# Side-chain requirements of a minibinder against a Myxococcus GST-domain protein

The target is a GST N-terminal domain-containing protein from Myxococcus, or possibly one domain of it.

Target sequence: MTVANEDLTRPILIGRSSSHFTRIARIFAAELGVAYDFHILRDIMSPNLQDYGGNPALKIPVLRTARGSWFGTLNVCRELRRHSTNKARVLWPEDLTESLSANLQELVLQTMATEVTIVMSRVGGGAQSGAHHDKLRTSLLNMMAWLEQNVDAALAELPSERSVSFLEVSLYCLVMHLSFREVLDTTPYAALTAFCQRFGQRASCVETTFRFDT

Starting minibinder, 71 residues: GLEALLLSMTIEQVRKYFQKVMKKMSKAQLRAMLPEVERIAEKAAGSGNPKIAEHMRRAYKTYQEIVEYMQ

The site on the target combines charged residues (R16, R122, R181, E182, D213) with nonpolar ones (I44, M45, M120, V123, F212). The binder meets it mainly through helix 4, with further contacts from helices 2 and 3. All structures and binding effects described here are computed predictions, not measurements. Each round introduces several mutations into the parent sequence, meaning the best design so far.

## Helix 4 and its surroundings

Round 1 makes E3→D, I40→L, I66→V and V67→L, at binder positions with no steady target contact. For this set, the model expects binding to rise. L67 now rests against target T214, as does binder Q64. The longer leucine plausibly reaches a surface that valine cannot, although no mutation is tested alone. All four enter the parent sequence.

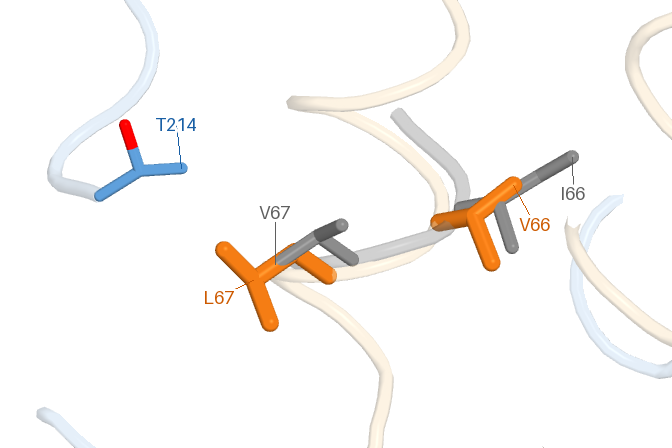
V67→L and I66→V with target T214; old side chains are gray, new ones orange and target residues blue. The close-ups each come from a single predicted structure, whose polar contacts are dashed; the text goes by what most predictions agree on, which may be fewer bonds.

Round 2 combines R15→S, E65→Q, E68→D and Q71→E. Binder R15 lies against target R122, and Q71 against target M45; E65 forms salt bridges with target R122 and R181, and E68 with target R16. The prediction: a much worse binder. No reliable pose emerges, perhaps because glutamine lacks glutamate's charge and aspartate lacks its reach.

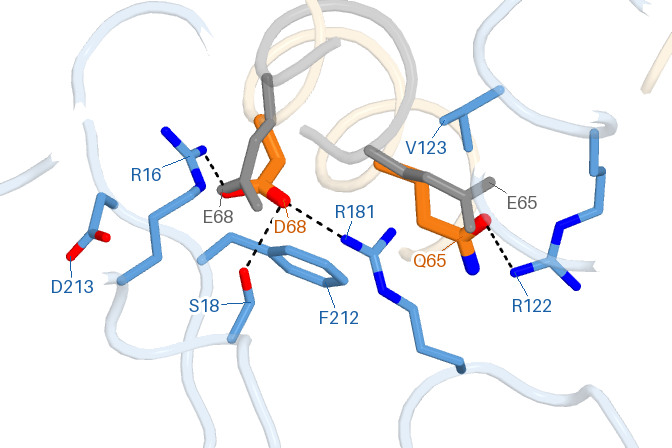
E68→D and E65→Q with target R16, S18, R122 and R181.

Round 3 makes V21→I in helix 2 and A28→E and P35→G in helix 3, replacing residues without steady target contacts. Versus the parent sequence, the variant is predicted to bind far worse, and its placement is uncertain. The contacts do not explain this; an effect on the binder's own fold is possible.

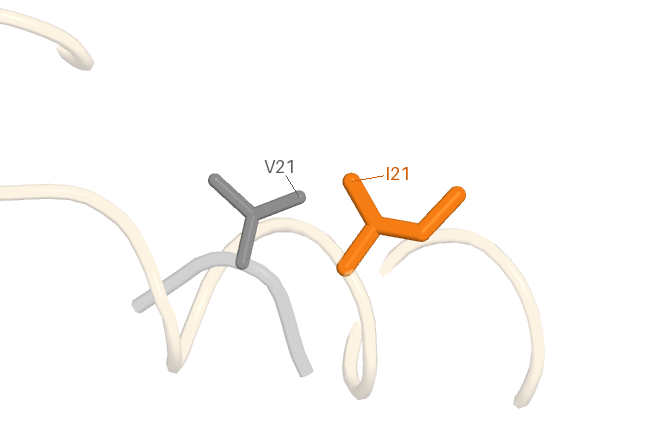
V21→I, with no target residue near enough to draw.

Round 4 introduces R15→K, L34→P, Q64→G and E65→Q. Binder R15 and E65 both meet target R122, L34 touches target T214, and Q64 touches target F212 and T214. The model expects binding to fall steeply and finds no dependable pose. Proline and glycine may destabilize helices 3 and 4, compounding the loss of charge at position 65.

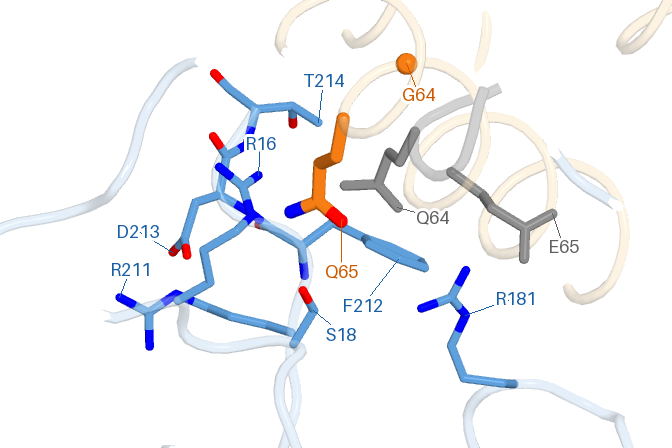
E65→Q and Q64→G, overlaid on the parent pose, with target R181, F212 and T214.

Round 5 makes K27→V, R58→Q, E65→R and E68→M. Binder K27 grazes target R42, R58 pairs with target E182, and the glutamates pair with target R16, R122 and R181. The computed result: a far weaker binder, without a settled pose. Removing both acids and presenting an arginine to target arginines probably turns attraction into repulsion.

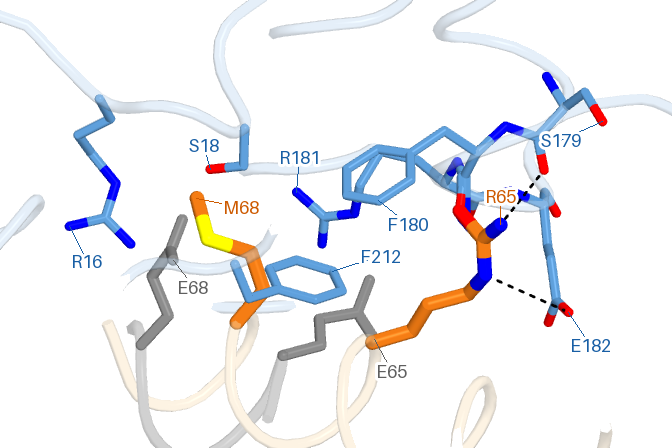
E68→M and E65→R with target R16, R181, E182 and F212.

Round 6 combines R31→L, R57→S and E65→L. Binder R31 hydrogen-bonds to the backbone of target T214, R57 brushes target E182, and E65 supplements its salt bridges by leaning on target V123 and F212. Relative to the parent sequence, modelled binding is much poorer, and no clear pose forms. Leucine could supply nonpolar contact, so the result is consistent with a need for charge at position 65.

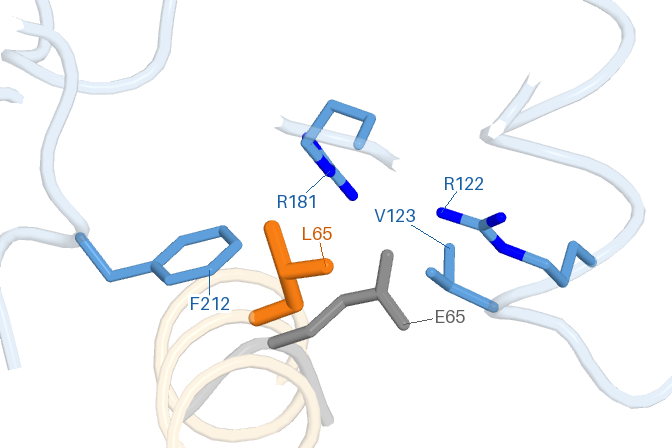
E65→L, overlaid on the parent pose, with target R122, V123, R181 and F212.

## Helix 2 and the nonpolar patch

Round 7 makes R15→Y, R31→Q, L34→F and M70→Q. Binder R15 sits beside the like-charged target R122, R31 and L34 contact target T214, and M70 skims target D43. For these mutations, the model expects binding to fall. Y15 lies against target R122 and hydrogen-bonds to it, but the other new residues make no steady contact. Binder Q64 also loses target T214, and Y69 loses target M120. These losses may outweigh the new bond.

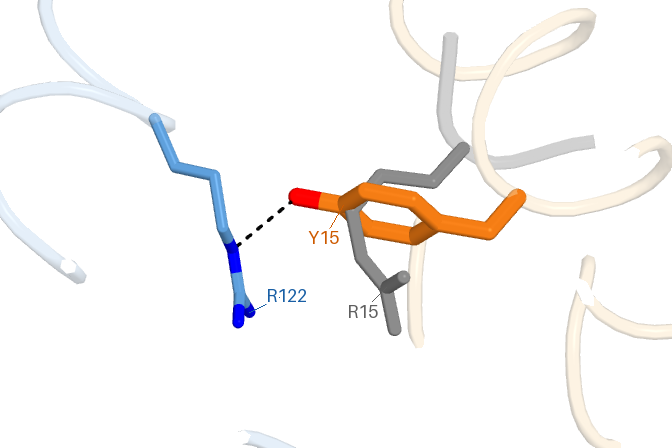
R15→Y with target R122, the parent binder overlaid on the new pose.

Round 8 introduces K27→D, R58→T, E68→Q and Y69→F. Binder K27 lies near target R42, while R58 and E68 pair with target E182 and R16 respectively. Y69 nestles against target I44, M120 and V123 and hydrogen-bonds to target R181. The prediction: a much worse binder, with no trustworthy pose. Phenylalanine keeps the ring, so the lost charges or hydroxyl are likelier causes than lost packing.

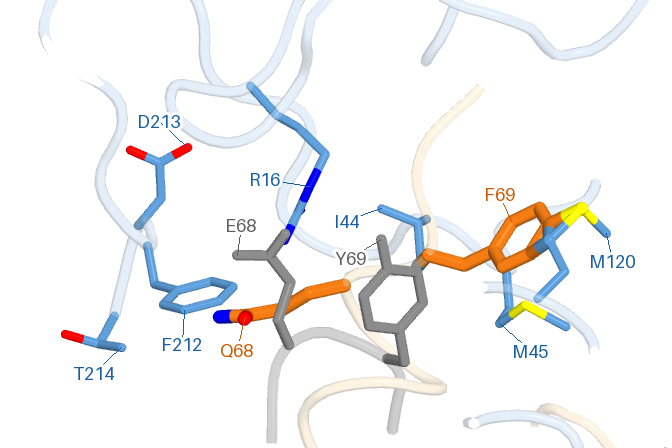
E68→Q and Y69→F with target R16, I44, M120 and F212.

Round 9 makes R15→Y, Q19→W and Q71→E. Binder R15 touches target R122, Q19 hydrogen-bonds to the backbone of target R122 and V123, and Q71 touches target M45. Versus the parent sequence, predicted binding is far weaker, and the pose is unresolved. A bulky tryptophan may be unable to reproduce glutamine's bonds to the backbone.

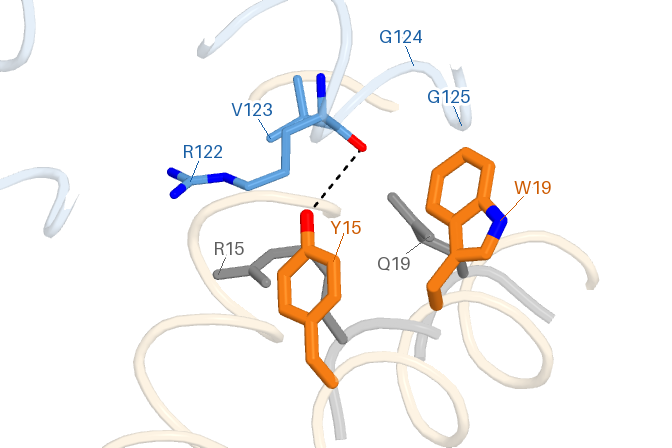
Q19→W and R15→Y with target R122, V123, G124 and G125.

Round 10 combines Q29→E, Q64→M and Y69→P. Binder Q29 has no steady partner, Q64 touches target F212 and T214, and Y69 covers the target's nonpolar patch around I44. The model expects binding to drop sharply and cannot place the binder reliably. Proline removes the ring and probably distorts the end of helix 4.

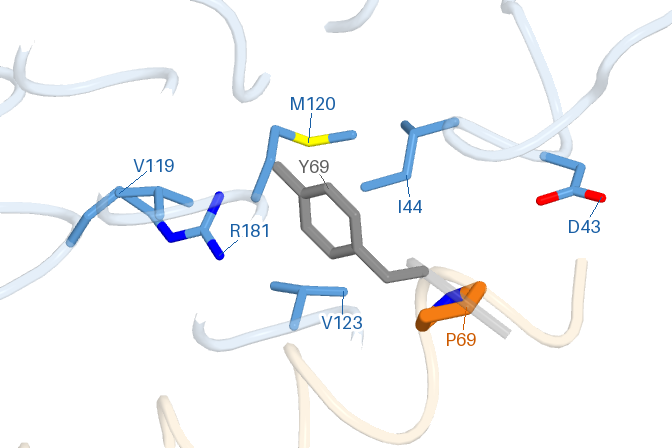
Y69→P with target I44, M120, V123 and R181.

Round 11 makes R15→W, Q19→L and Y69→I, replacing the binder's helix 2 contacts with target R122 and V123 and its tyrosine on the nonpolar patch. The computed result: a worse binder. W15 still lies on target R122, but L19 only brushes the target and forms no hydrogen bonds. I69 retains target I44 and V123 but not M120 or R181. Binder E65 loses its bridge to target R122, and L34 and Q64 leave target T214. Isoleucine appears to replace only part of the tyrosine's surface.

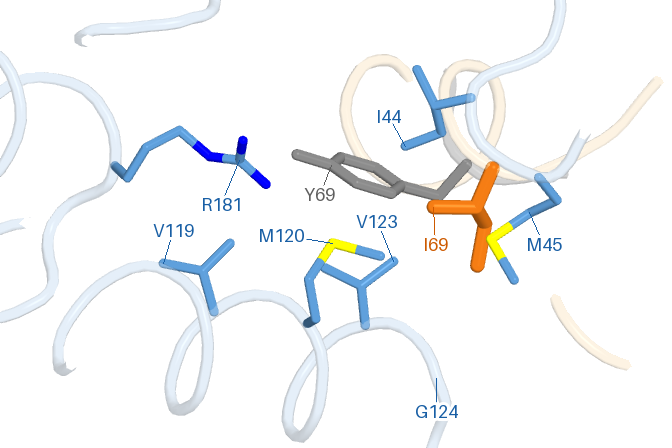
Y69→I with target I44, M120, V123 and R181.

## The charged region around target R122 and E182

Round 12 introduces Q19→R, K61→M, E65→S and E68→D. Binder Q19 bonds to the target backbone, and the glutamates pair with target arginines. K61 bridges to target E182, bonds to the backbone of target F180 and touches target F212. Against the parent sequence, the variant is predicted to bind far worse, with no credible pose. Disturbing so much charge pairing at once is a likely cause.

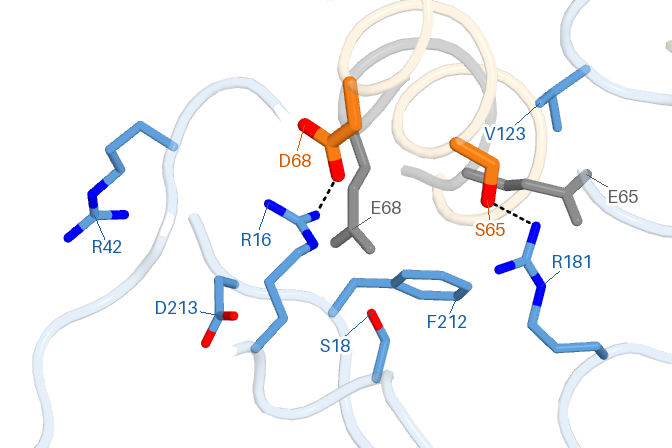
E68→D and E65→S with target R16, S18, R181 and F212.

Round 13 makes R15→H, R58→E, K61→R and Q64→M. Binder R15 touches target R122, R58 and K61 pair with target E182, and Q64 touches target F212 and T214. Here the model expects binding to fall. The pose shifts: H15 hydrogen-bonds to target R122 and E58 forms a salt bridge with it, while R61 brings a like charge near it and bonds to the backbone of target E182. M64 stays on target F212. The new contacts apparently do not repay the lost salt bridges to target E182.

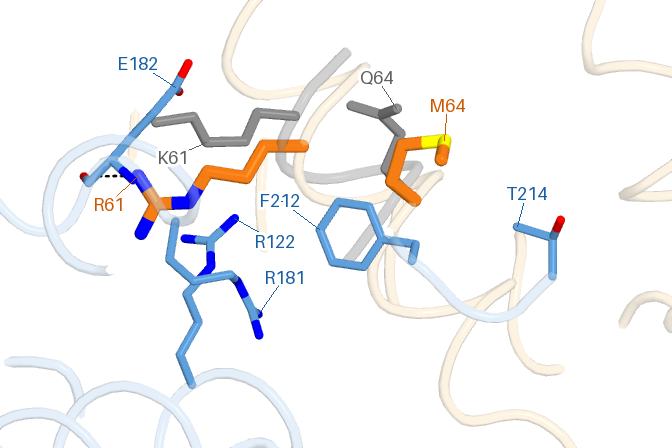
K61→R and Q64→M with target R122, E182 and F212, the parent binder overlaid on the new pose.

Round 14 combines R15→E, L34→Q, K61→M and Q71→I, whose original residues contact target R122, T214, E182 and M45 respectively. The prediction: a weaker binder. E15 gains a salt bridge with target R122, and Q34 a hydrogen bond with target T214. However, M61 merely rests against target R181, E182 and F212, and I71 makes no steady contact. Losing the lysine's polar bonds may cost more than the new charge pair returns.

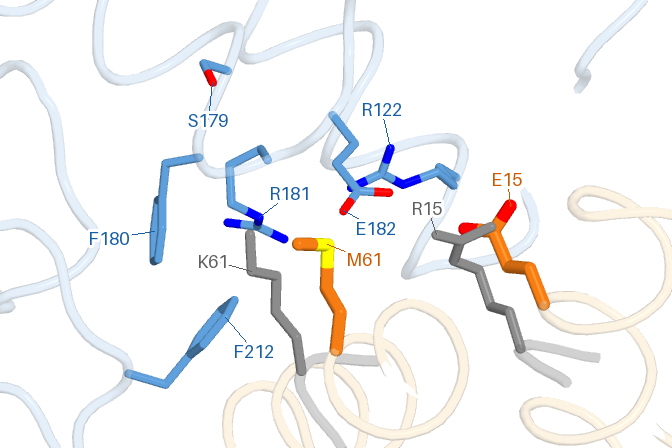
K61→M and R15→E with target R122, F180, R181, E182 and F212.

Round 15 makes R15→F, L34→T and Q71→R, at binder positions touching target R122, T214 and M45 respectively. Versus the parent sequence, modelled binding is much worse. With no secure pose, the contacts cannot explain why these peripheral changes cost so much.

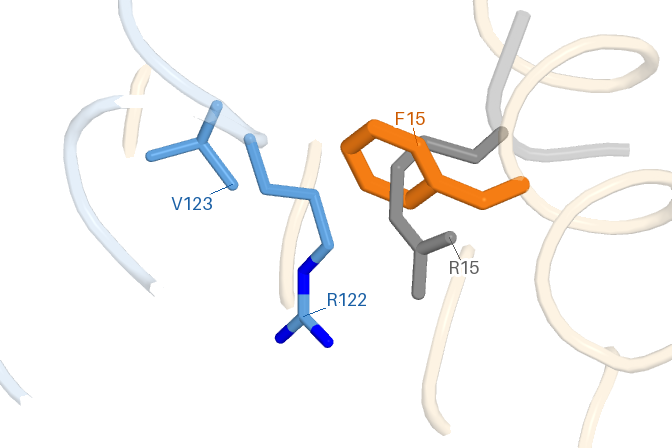
R15→F with target R122 and V123.

## Helix 3 and the end of helix 4

Round 16 introduces L30→R, R31→Q and N49→D. Of the original binder residues, only R31 has a steady contact, its hydrogen bond to the backbone of target T214. For this set, the model expects binding to rise greatly. R30 and D49 make no steady contact, and Q31 only grazes target T214. Binder E68 gains a salt bridge with target R181 and a backbone hydrogen bond to target R16. Y69 reaches target M45 but loses its bond to target R181, while L34 and Q64 leave target T214.

The benefit may therefore be indirect, through a better seating of helix 4. R31→Q also appears in the unfavorable round 7, and no single mutation can be credited. All three join the parent sequence.

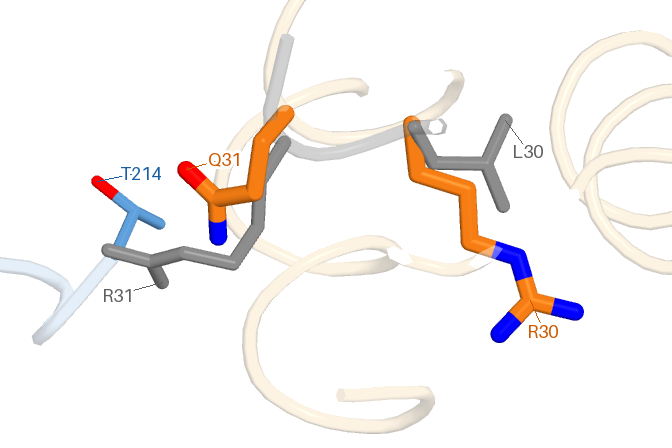
R31→Q and L30→R with target T214.

Round 17 makes R58→Y, Y69→T and Q71→N. Binder R58 pairs with target E182, Y69 now spans target I44, M45, M120, V123 and G124, and Q71 bonds to the backbone of target D213. The computed result: a far worse binder, lacking a reliable pose. Threonine is probably too small for the patch, and tyrosine at 58 cannot keep the salt bridge.

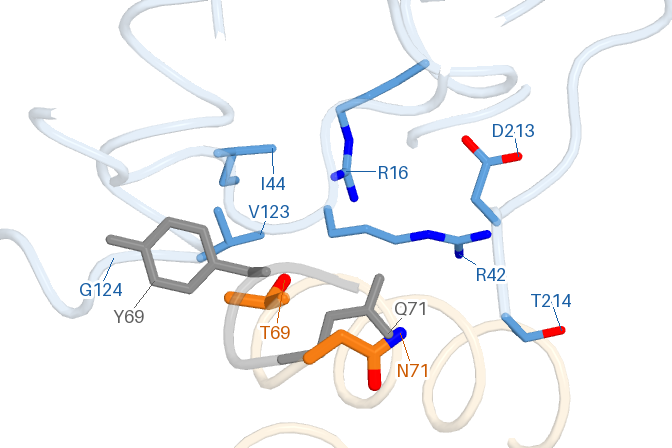
Y69→T and Q71→N with target I44, V123, G124 and D213.

Round 18 combines R58→L, E68→K and Y69→D. Binder R58 bridges to target E182, E68 bridges to target R16 and R181, and Y69 covers the nonpolar patch. Compared with the parent sequence, the variant is predicted to bind far worse, and its placement is uncertain. Lysine would face target arginines and aspartate a hydrophobic surface, both probably unfavorable.

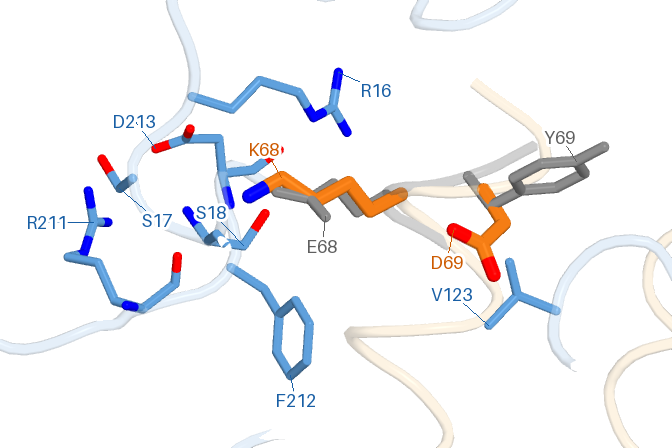
E68→K and Y69→D, overlaid on the parent pose, with target R16, S18, V123 and F212.

## What the target asks of a binder

The best design comes from round 16 and carries E3→D, L30→R, R31→Q, I40→L, N49→D, I66→V and V67→L. It is predicted to bind far better than the starting design, with a confidently modelled interface.

Final sequence: GLDALLLSMTIEQVRKYFQKVMKKMSKAQRQAMLPEVERLAEKAAGSGDPKIAEHMRRAYKTYQEVLEYMQ

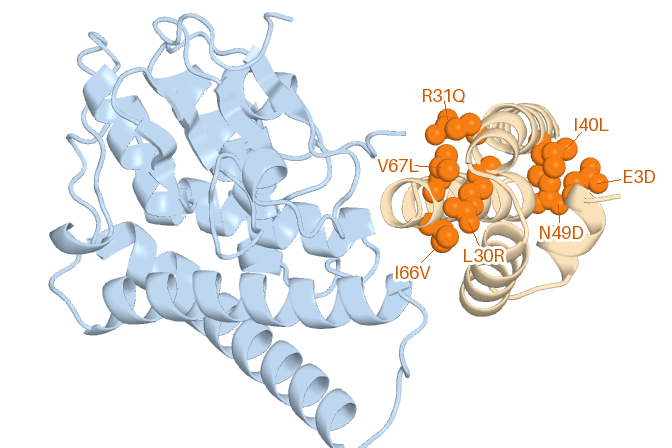
The final complex, with the target pale blue, the binder pale orange and side chains that differ from the start as orange spheres.

The predictions favor an interface carried by binder helix 4. Glutamates at 65 and 68 face target R16, R122 and R181, and every variant replacing either fares far worse, even with aspartate at 68. Tyrosine at 69 covers the nonpolar patch; of its replacements, only isoleucine occurs in a variant that keeps a defined pose. Binder R58 and K61 supply positive charge to target E182, while Q64 and L67 rest on target F212 and T214. On helix 2, Q19 offers an amide to the target backbone, and no variant replacing R15 improves the prediction, despite the like charge of target R122.

Because mutations always come in groups, these assignments remain inferences. The predictions favor preserving these residues and varying those around them, where both gains arise, although peripheral changes can also be costly. They disfavor neutral or positive residues at 65 and 68, small or charged residues at 69, and new prolines or glycines within the helices.